Designing a nanobody against the bacterial toxin RelG

This site on RelG posed a mixed chemical problem. Its helices and strands placed hydrophobic side chains among acidic and basic ones, so a binder had to cover nonpolar surface without stranding charged groups away from water.

Target sequence: MGYKVTWHETAVEDLRRLDEAGAREFVDKVDDHLSEDPLALGKPLKGIFRGLFRYRCGDYRVIYSIDRQEERLVVLTVGHGKEVYRKPG

Starting nanobody: QVQLVESGGGLVQAGGSLRLSCAASGRTSGIFNTGWFRQAPGKEREFVAAIELVFGSTYYADSVKGRFTISRDNAKNTVYLQMNSLKPEDTAVYYCAATRGGNIRRFRKSADYWGQGTQVTVSS

Predicted structure:
């Protein structure tokens, strides 16, 4: 009933650099929980990233886009609690 | 955008072995899970085995555990299913499948991309 989640190749590559157990748990949280209400559970980003959203769970975060009409969610990046690399929002 | 091509099917005697191959082409870098399903005549398609290309873990249907092994060759963009100790009830069309969704539980039920299938027939 929720949004169909697709992981962009950039997000997949991000996941490969993370601890497997934590990353798998986070992937399940995105697929099973964020997907049910991505507009309410995520935070809209501003500036050059407007149109995208951020979702945090524990030390992990994702940046994603939403297509409301098709009910699709595309995960673009995955980060671990550190904002040293990028800070979209 | 992803094409999957199966090979290696055929006729084999019970107790024998076959190795199926699934070669992937197109936009493959974002594929999260790849695996095999099968469908016997008059039955629903069922999950056989999967490998997480991201995490490397493997999963098997109970009916094939200990007899089938899924593996990958990243350099060839190919996934294999080694089927040993084959039984007549393993007779089916075997389909390679792949998904960009991350959850293996969802993959066991459906996939984004499917091959055309390869026939495996196990005679008694």
């Amino acid at each position: 009933m929720g949004y169909k989640v697709t992981w962009h190749e950039t997000a997949v590559e991000d996941l490969r650099r993370l601890d497997e157990a934590g990353a798998r748990e986070f992937v399940d949280k995105v697929d099973d929980h964020l997907s049910e209400d991505p507009l309410a559970l995520g935070k809209p980003l501003k500036g050059i990233f407007r149109g995208l959203f951020r979702y945090r769970c524990g030390d992990y975060r994702v940046i994603y886009s939403i297509d409301r009409q098709e009910e699709r969610l595309v995960v673009l990046t995955v980060g671990h609690g550190k904002e040293v690399y990028r800070k979209p929002g | 955008q992803v094409q999957l091509v199966e090979s290696g099917g055929g006729l084999v005697q019970a107790g024998g072995s076959l190795r199926l191959s699934c070669a992937a082409s197109g936009r493959t870098s974002g594929i999260f899970n790849t695996g095999w399903f099968r469908q016997a005549p008059g039955k629903e398609r069922e999950f056989v085995a999967a490998i997480e290309l991201v995490f490397g873990s493997t999963y098997y249907a109970d009916s094939v555990k200990g007899r089938f092994t899924i593996s990958r060759d990243n350099a060839k963009n190919t996934v294999y299913l080694q089927m040993n100790s084959l039984k007549p009830e393993d007779t089916a069309v075997y389909y390679c499948a792949a998904t960009r969704g991350g959850n293996i539980r969802r993959f066991r039920k459906s996939a984004d991309y499917w091959g055309q299938g390869t026939q495996v027939t196990v005679s008694s």

Nothing here was measured experimentally; both structures and binding effects were computational predictions. Numbering ran sequentially along each chain, without an antibody scheme. Each trial made substitutions in the best nanobody so far, called the reference, and was compared with it.

1. The first trial put lysine in place of both Ser29 in CDR1 and Asn103 in CDR3. Ser29 had hydrogen-bonded to target Glu9, and Asn103 to target Asp31 and Asp32. Predicted binding was about the same, so the reference stood. Lys29 only brushed the target. Lys103 formed a salt bridge with Asp32, but binder Arg105 lost its own and binder Gly102 lost its bond to Asp31, suggesting that interactions had merely been traded.

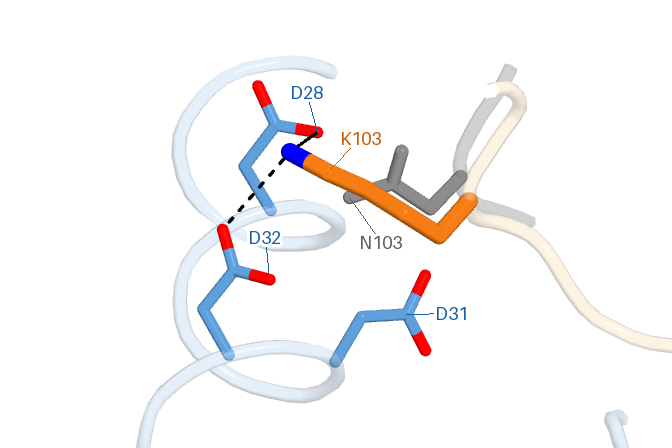
Lysine (orange) in place of Asn103 (gray), with target Asp28, Asp31 and Asp32 in blue. Only one of the repeated predictions is pictured each time, with dashes for its possible hydrogen bonds; a bond that most other predictions lack is treated as absent in the text.

2. Alanine went in place of Arg105, the CDR3 residue salt-bridged to target Asp32. With this substitution the target was expected to be held more weakly, and arginine stayed. The variant could not be placed reliably on the target, so losing the charge pair was a plausible explanation only.

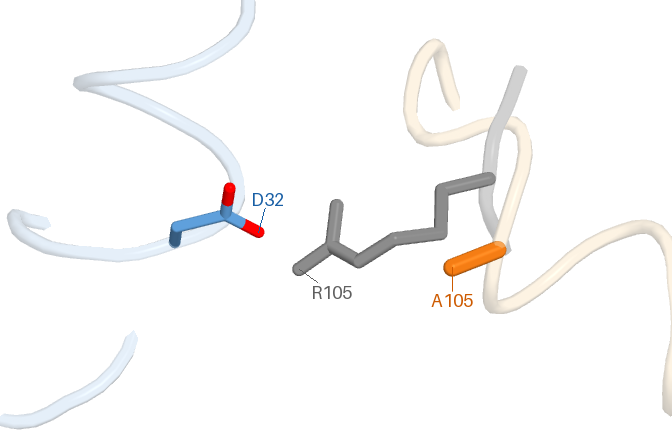
Alanine in place of Arg105, with target Asp32.

3. Lysine in place of Ser29 was paired with threonine in place of Gly102 in CDR3. The serine had bonded to target Glu9, and the glycine backbone to target Asp31. The computed verdict was essentially neutral, and neither was kept. Thr102 hydrogen-bonded to target Trp7 and Asp31 and lay against Trp7 and Val27, but binder Phe32 lost its packing on target Trp7, Leu15 and Val27, and Lys29 only grazed Glu9. The branched threonine may have gained its contacts at the ring's expense.

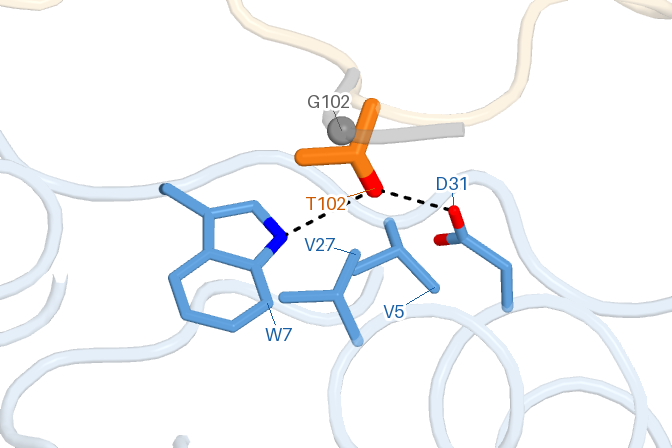
Threonine in place of Gly102, with target Val5, Trp7, Val27 and Asp31.

4. Glycine in place of Ser29 removed the hydroxyl that bonded to target Glu9. Binding afterward was predicted to be stronger, and this became the reference. Gly29 made only glancing contact with target Glu9, Val12 and Arg16, and binder Phe55 lost contact with target Glu20 in this model. The contacts did not explain the gain.

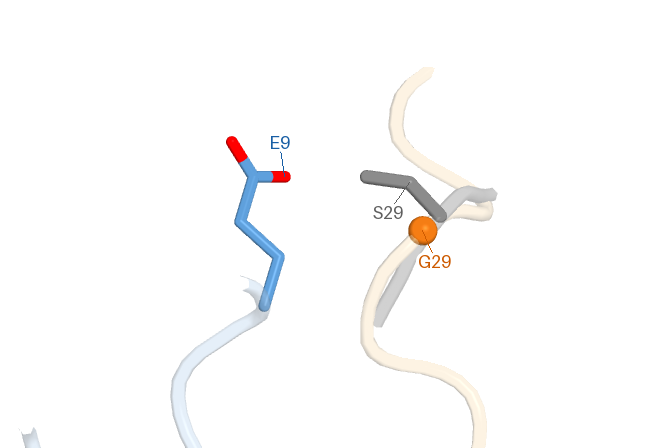
Glycine in place of Ser29, with target Glu9.

5. Leucine went in place of Ile31 in CDR1, and serine in place of Gly102. Ile31 had scarcely reached target Arg16, while the Gly102 backbone had bonded to target Asp31. With both adopted, the target was expected to be held far more tightly, and both were carried forward. Leu31 had no consistent contact. Ser102 hydrogen-bonded to target Trp7 and Asp31, rested against Trp7, and made a main-chain bond to the backbone of target Val5. Binder Arg106 gained contacts with target Gly2 and Lys4, while binder Asn103 lost its bonds to Asp31 and Asp32. A small hydroxyl bridging strand and helix seemed the likeliest cause, although neither substitution was tested alone.

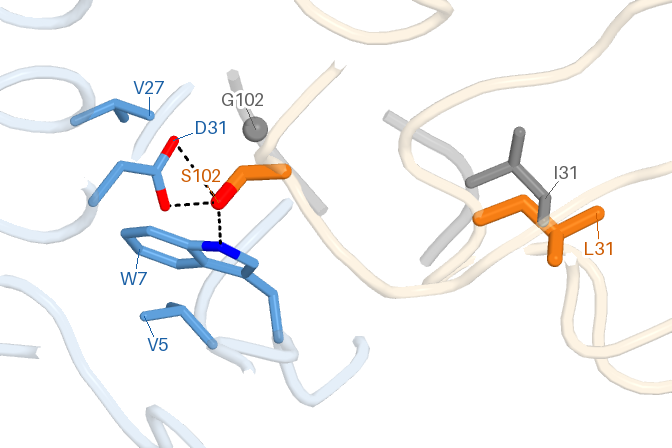
Serine in place of Gly102 and leucine in place of Ile31, with target Val5, Trp7, Val27 and Asp31.

6. Tryptophan was tried in place of Gly101, a CDR3 residue lightly touching target Lys4, Val5 and Thr6. The prediction judged it detrimental, and glycine remained. The indole lay against Lys4 and Thr6, but binder Asp112 lost its salt bridge to Lys4. The added packing apparently did not repay that loss.

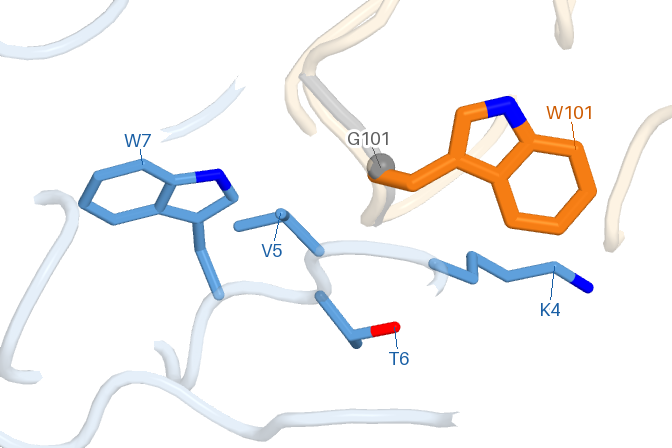
Tryptophan in place of Gly101, with target Lys4 through Trp7.

7. Serine went in place of Arg106 in CDR3, which had hydrogen-bonded to the backbone of target Gly2 and leaned on target Lys4. Modelled binding was weaker, so arginine was retained. Ser106 found no lasting partner, probably because it was too short to reach the target's amino-terminal segment.

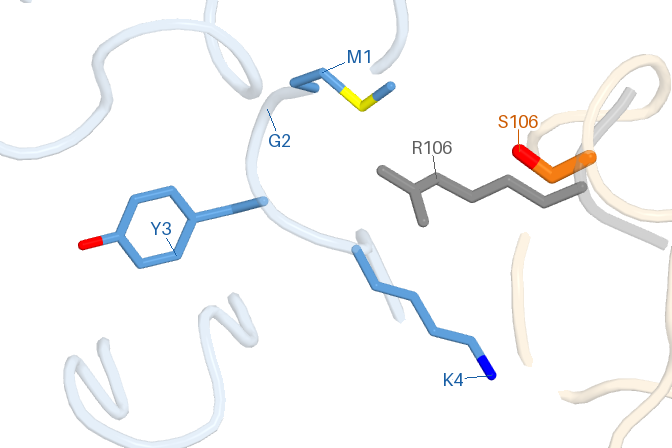
Serine in place of Arg106, with target Met1 through Lys4.

8. Histidine went in place of Phe32 in CDR1, and arginine in place of Phe55 in CDR2. Phe32 had covered target Trp7, Leu15 and Val27, and Phe55 had lain along target Glu20, Ala23, Arg24 and Val27. The pair was predicted to hold the target far more weakly and was dropped. His32 kept only Trp7, Arg55 kept only Arg24 and Val27, and binder Glu52 lost its salt bridge to Arg24. Reduced hydrophobic cover and a positive charge beside Arg24 could both have contributed.

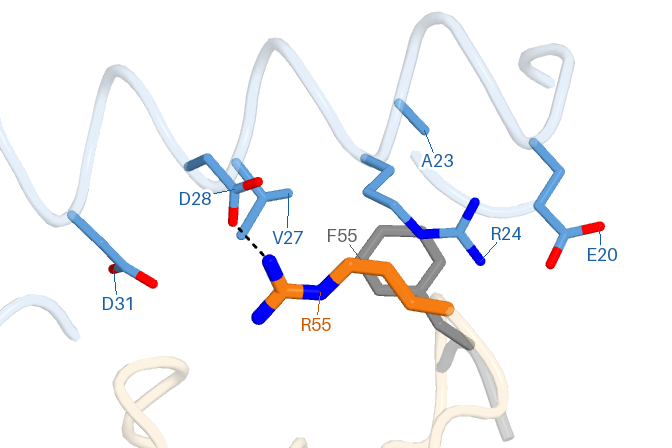
Arginine in place of Phe55, with target residues including Glu20, Ala23, Arg24 and Val27.

9. Leucine in place of Phe55 came with arginine in place of Asn103. The ring had spanned the target helix from Glu20 to Val27, whereas Asn103 by now only skimmed target Asp31. The computed verdict was strongly detrimental, and neither was adopted. Arg103 bonded to the Asp31 backbone and formed a salt bridge with target Asp32, while Leu55 missed Glu20. The new polar contacts apparently could not offset the reduced packing, and the arginine may have carried its own cost.

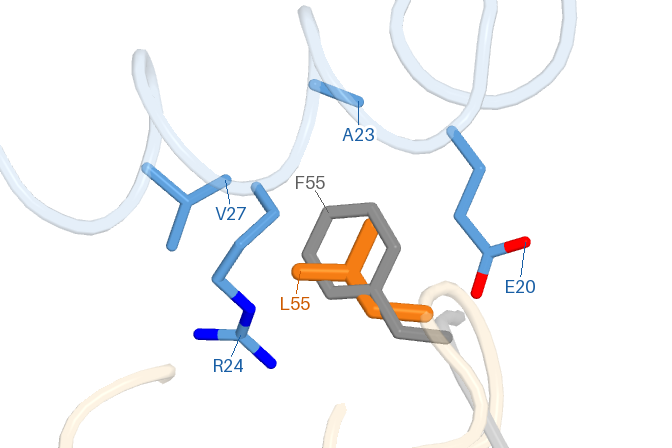
Leucine in place of Phe55, with target Glu20, Ala23, Arg24 and Val27.

10. Asparagine went in place of Arg100 in CDR3, whose backbone had hydrogen-bonded to that of target Trp7. Predicted binding was about unchanged, and the reference stood. Asn100 preserved the bond and added contact with target Thr6. The position probably tolerated the exchange because its main chain did the work.

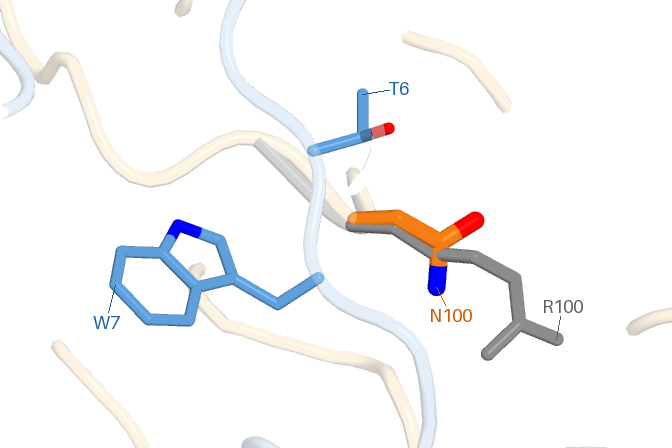
Asparagine in place of Arg100, with target Thr6 and Trp7.

11. Phenylalanine was put in place of Ser102, which had bonded to target Val5, Trp7 and Asp31. The expected hold on the target was far weaker, so serine stayed. No dependable bound arrangement emerged. Presumably the ring was too bulky for this spot, and it lacked serine's hydroxyl.

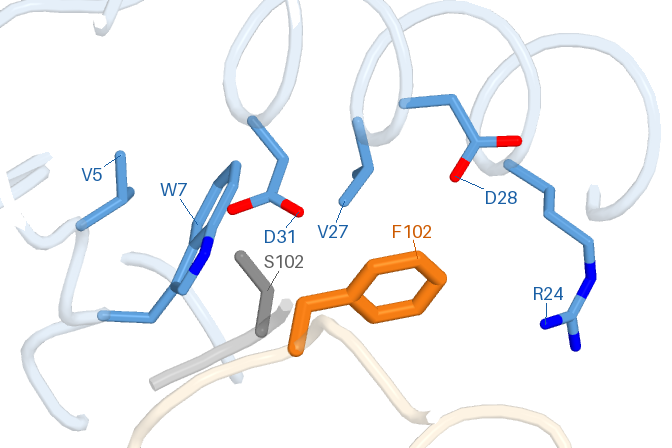
Phenylalanine in place of Ser102, with target residues including Val5, Trp7, Val27 and Asp31.

12. Aspartate went in place of Thr99, a CDR3 residue in marginal contact with target Lys4. The prediction judged it beneficial, and it joined the reference. Asp99 formed a salt bridge with Lys4, and binder Asp112 gained one with target Arg72. A second carboxylate likely suited these two basic strand residues.

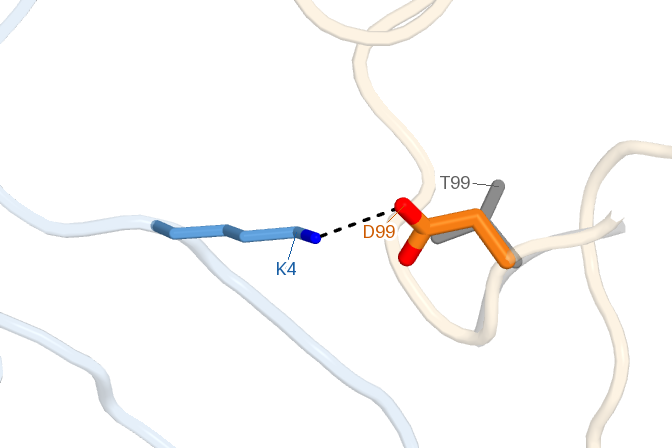
Aspartate in place of Thr99, with target Lys4.

13. Leucine in place of Phe55 was now tried alone, removing the ring that covered target Glu20, Ala23, Arg24 and Val27. Computed binding was weaker, and phenylalanine was kept. Leucine again reached all but Glu20, suggesting that this helix face rewarded the ring's breadth as well as its hydrophobicity.

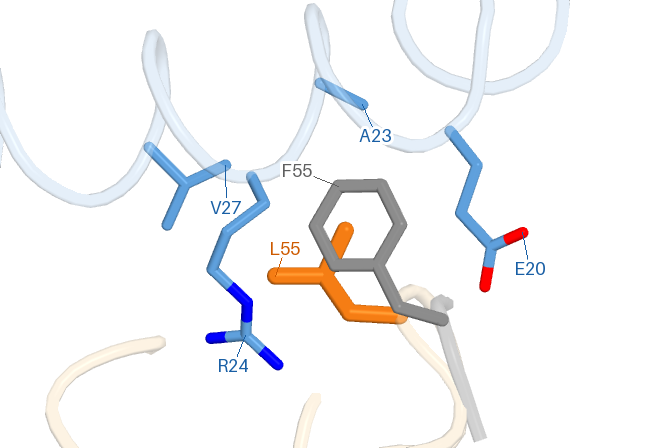
Leucine in place of Phe55, with target Glu20, Ala23, Arg24 and Val27.

14. Serine returned in place of Gly29, which had only grazed target Glu9. The target was predicted to be held about equally tightly, so glycine remained. Ser29 regained its hydrogen bond to Glu9, and binder Arg27 added a salt bridge to the same residue. These bonds may have done little more than replace bonds to water, and glycine's earlier advantage did not reappear in this background.

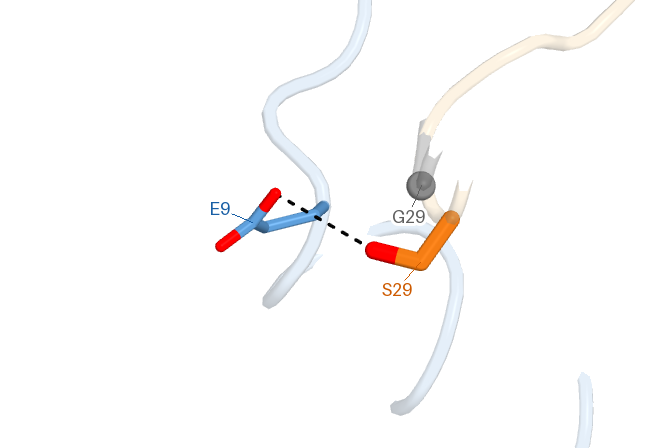
Serine in place of Gly29, with target Glu9.

15. Glutamate went in place of Gly101, and methionine in place of Ser102. The glycine had skimmed target Lys4 through Thr6, and the serine had bonded to target Trp7 and Asp31. The modelled verdict was strongly unfavorable, and both were discarded. The complex was too uncertain to interpret. Crowding was plausible, given the earlier results with large residues at each position, but the two effects could not be separated.

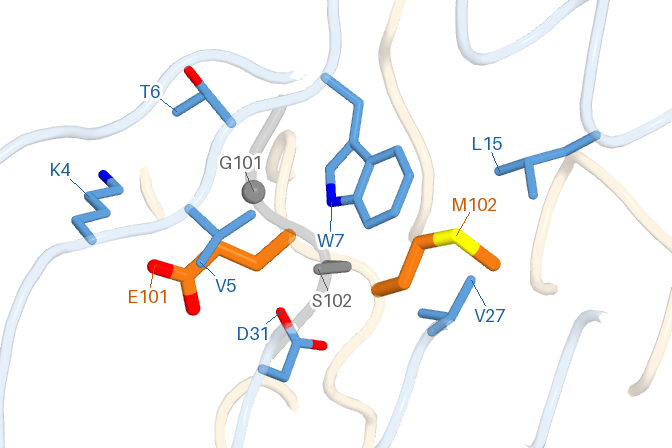
Methionine in place of Ser102 and glutamate in place of Gly101, with target residues including Lys4, Trp7 and Asp31.

16. Threonine in place of Phe55 was combined with glutamate in place of Gly101. The ring had covered the target helix from Glu20 to Val27, and the glycine had lightly touched target Lys4 through Thr6. Predicted binding was far weaker, and the reference stood. Thr55 reached only target Ala23 and Arg24. Glu101 lay against Lys4, while the salt bridges from binder Asp99 to Lys4 and from binder Asp112 to target Arg72 disappeared. Binder Val54 gained contact with target Arg16, and the binder's own Arg72 paired with target Glu20, apparently without making up for those losses.

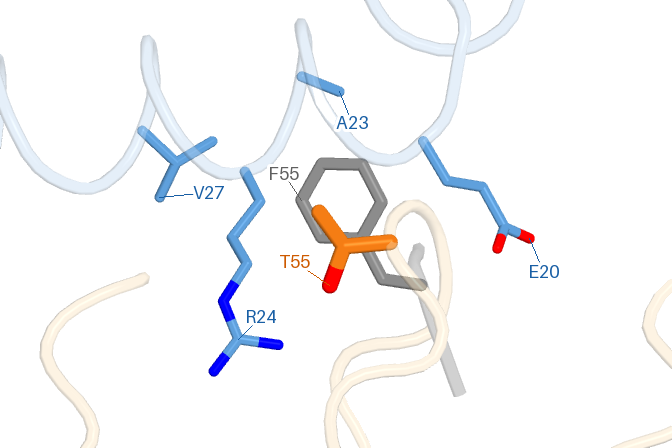
Threonine in place of Phe55, with target Glu20, Ala23, Arg24 and Val27.

The best design overall came from trial 12. It carried glycine in place of Ser29, leucine in place of Ile31, aspartate in place of Thr99 and serine in place of Gly102. Its interface was modelled with confidence, and its predicted binding was far better than that of the starting nanobody.

Final sequence: QVQLVESGGGLVQAGGSLRLSCAASGRTGGLFNTGWFRQAPGKEREFVAAIELVFGSTYYADSVKGRFTISRDNAKNTVYLQMNSLKPEDTAVYYCAADRGSNIRRFRKSADYWGQGTQVTVSS

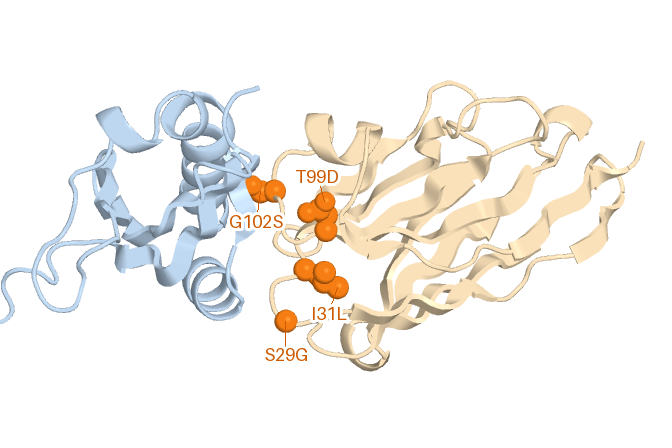
The final complex, with the target pale blue, the binder pale orange and side chains that differ from the start as orange spheres.

For this target, the predictions favored broad hydrophobic rings at binder positions 32 and 55, covering target Trp7, Leu15 and the helix from Glu20 to Val27, although only Phe55 was tested alone. In CDR3 they favored a compact stretch along the target strand: a backbone bond from position 100, glycine at 101, and a small hydroxyl side chain at 102 to reach target Trp7 and Asp31.

Around that core, the preferred design set Asp99 and Asp112 against target Lys4, with Asp112 also reaching target Arg72. It used long arginines at 105 and 106 for target Asp32 and the target's Gly2 backbone, respectively. Extra bonds to target Glu9 brought no predicted benefit. The predictions argued against bulk at 101 or 102, smaller or polar replacements for Phe55, shortening Arg105 or Arg106, and new contacts that came at the price of an existing salt bridge.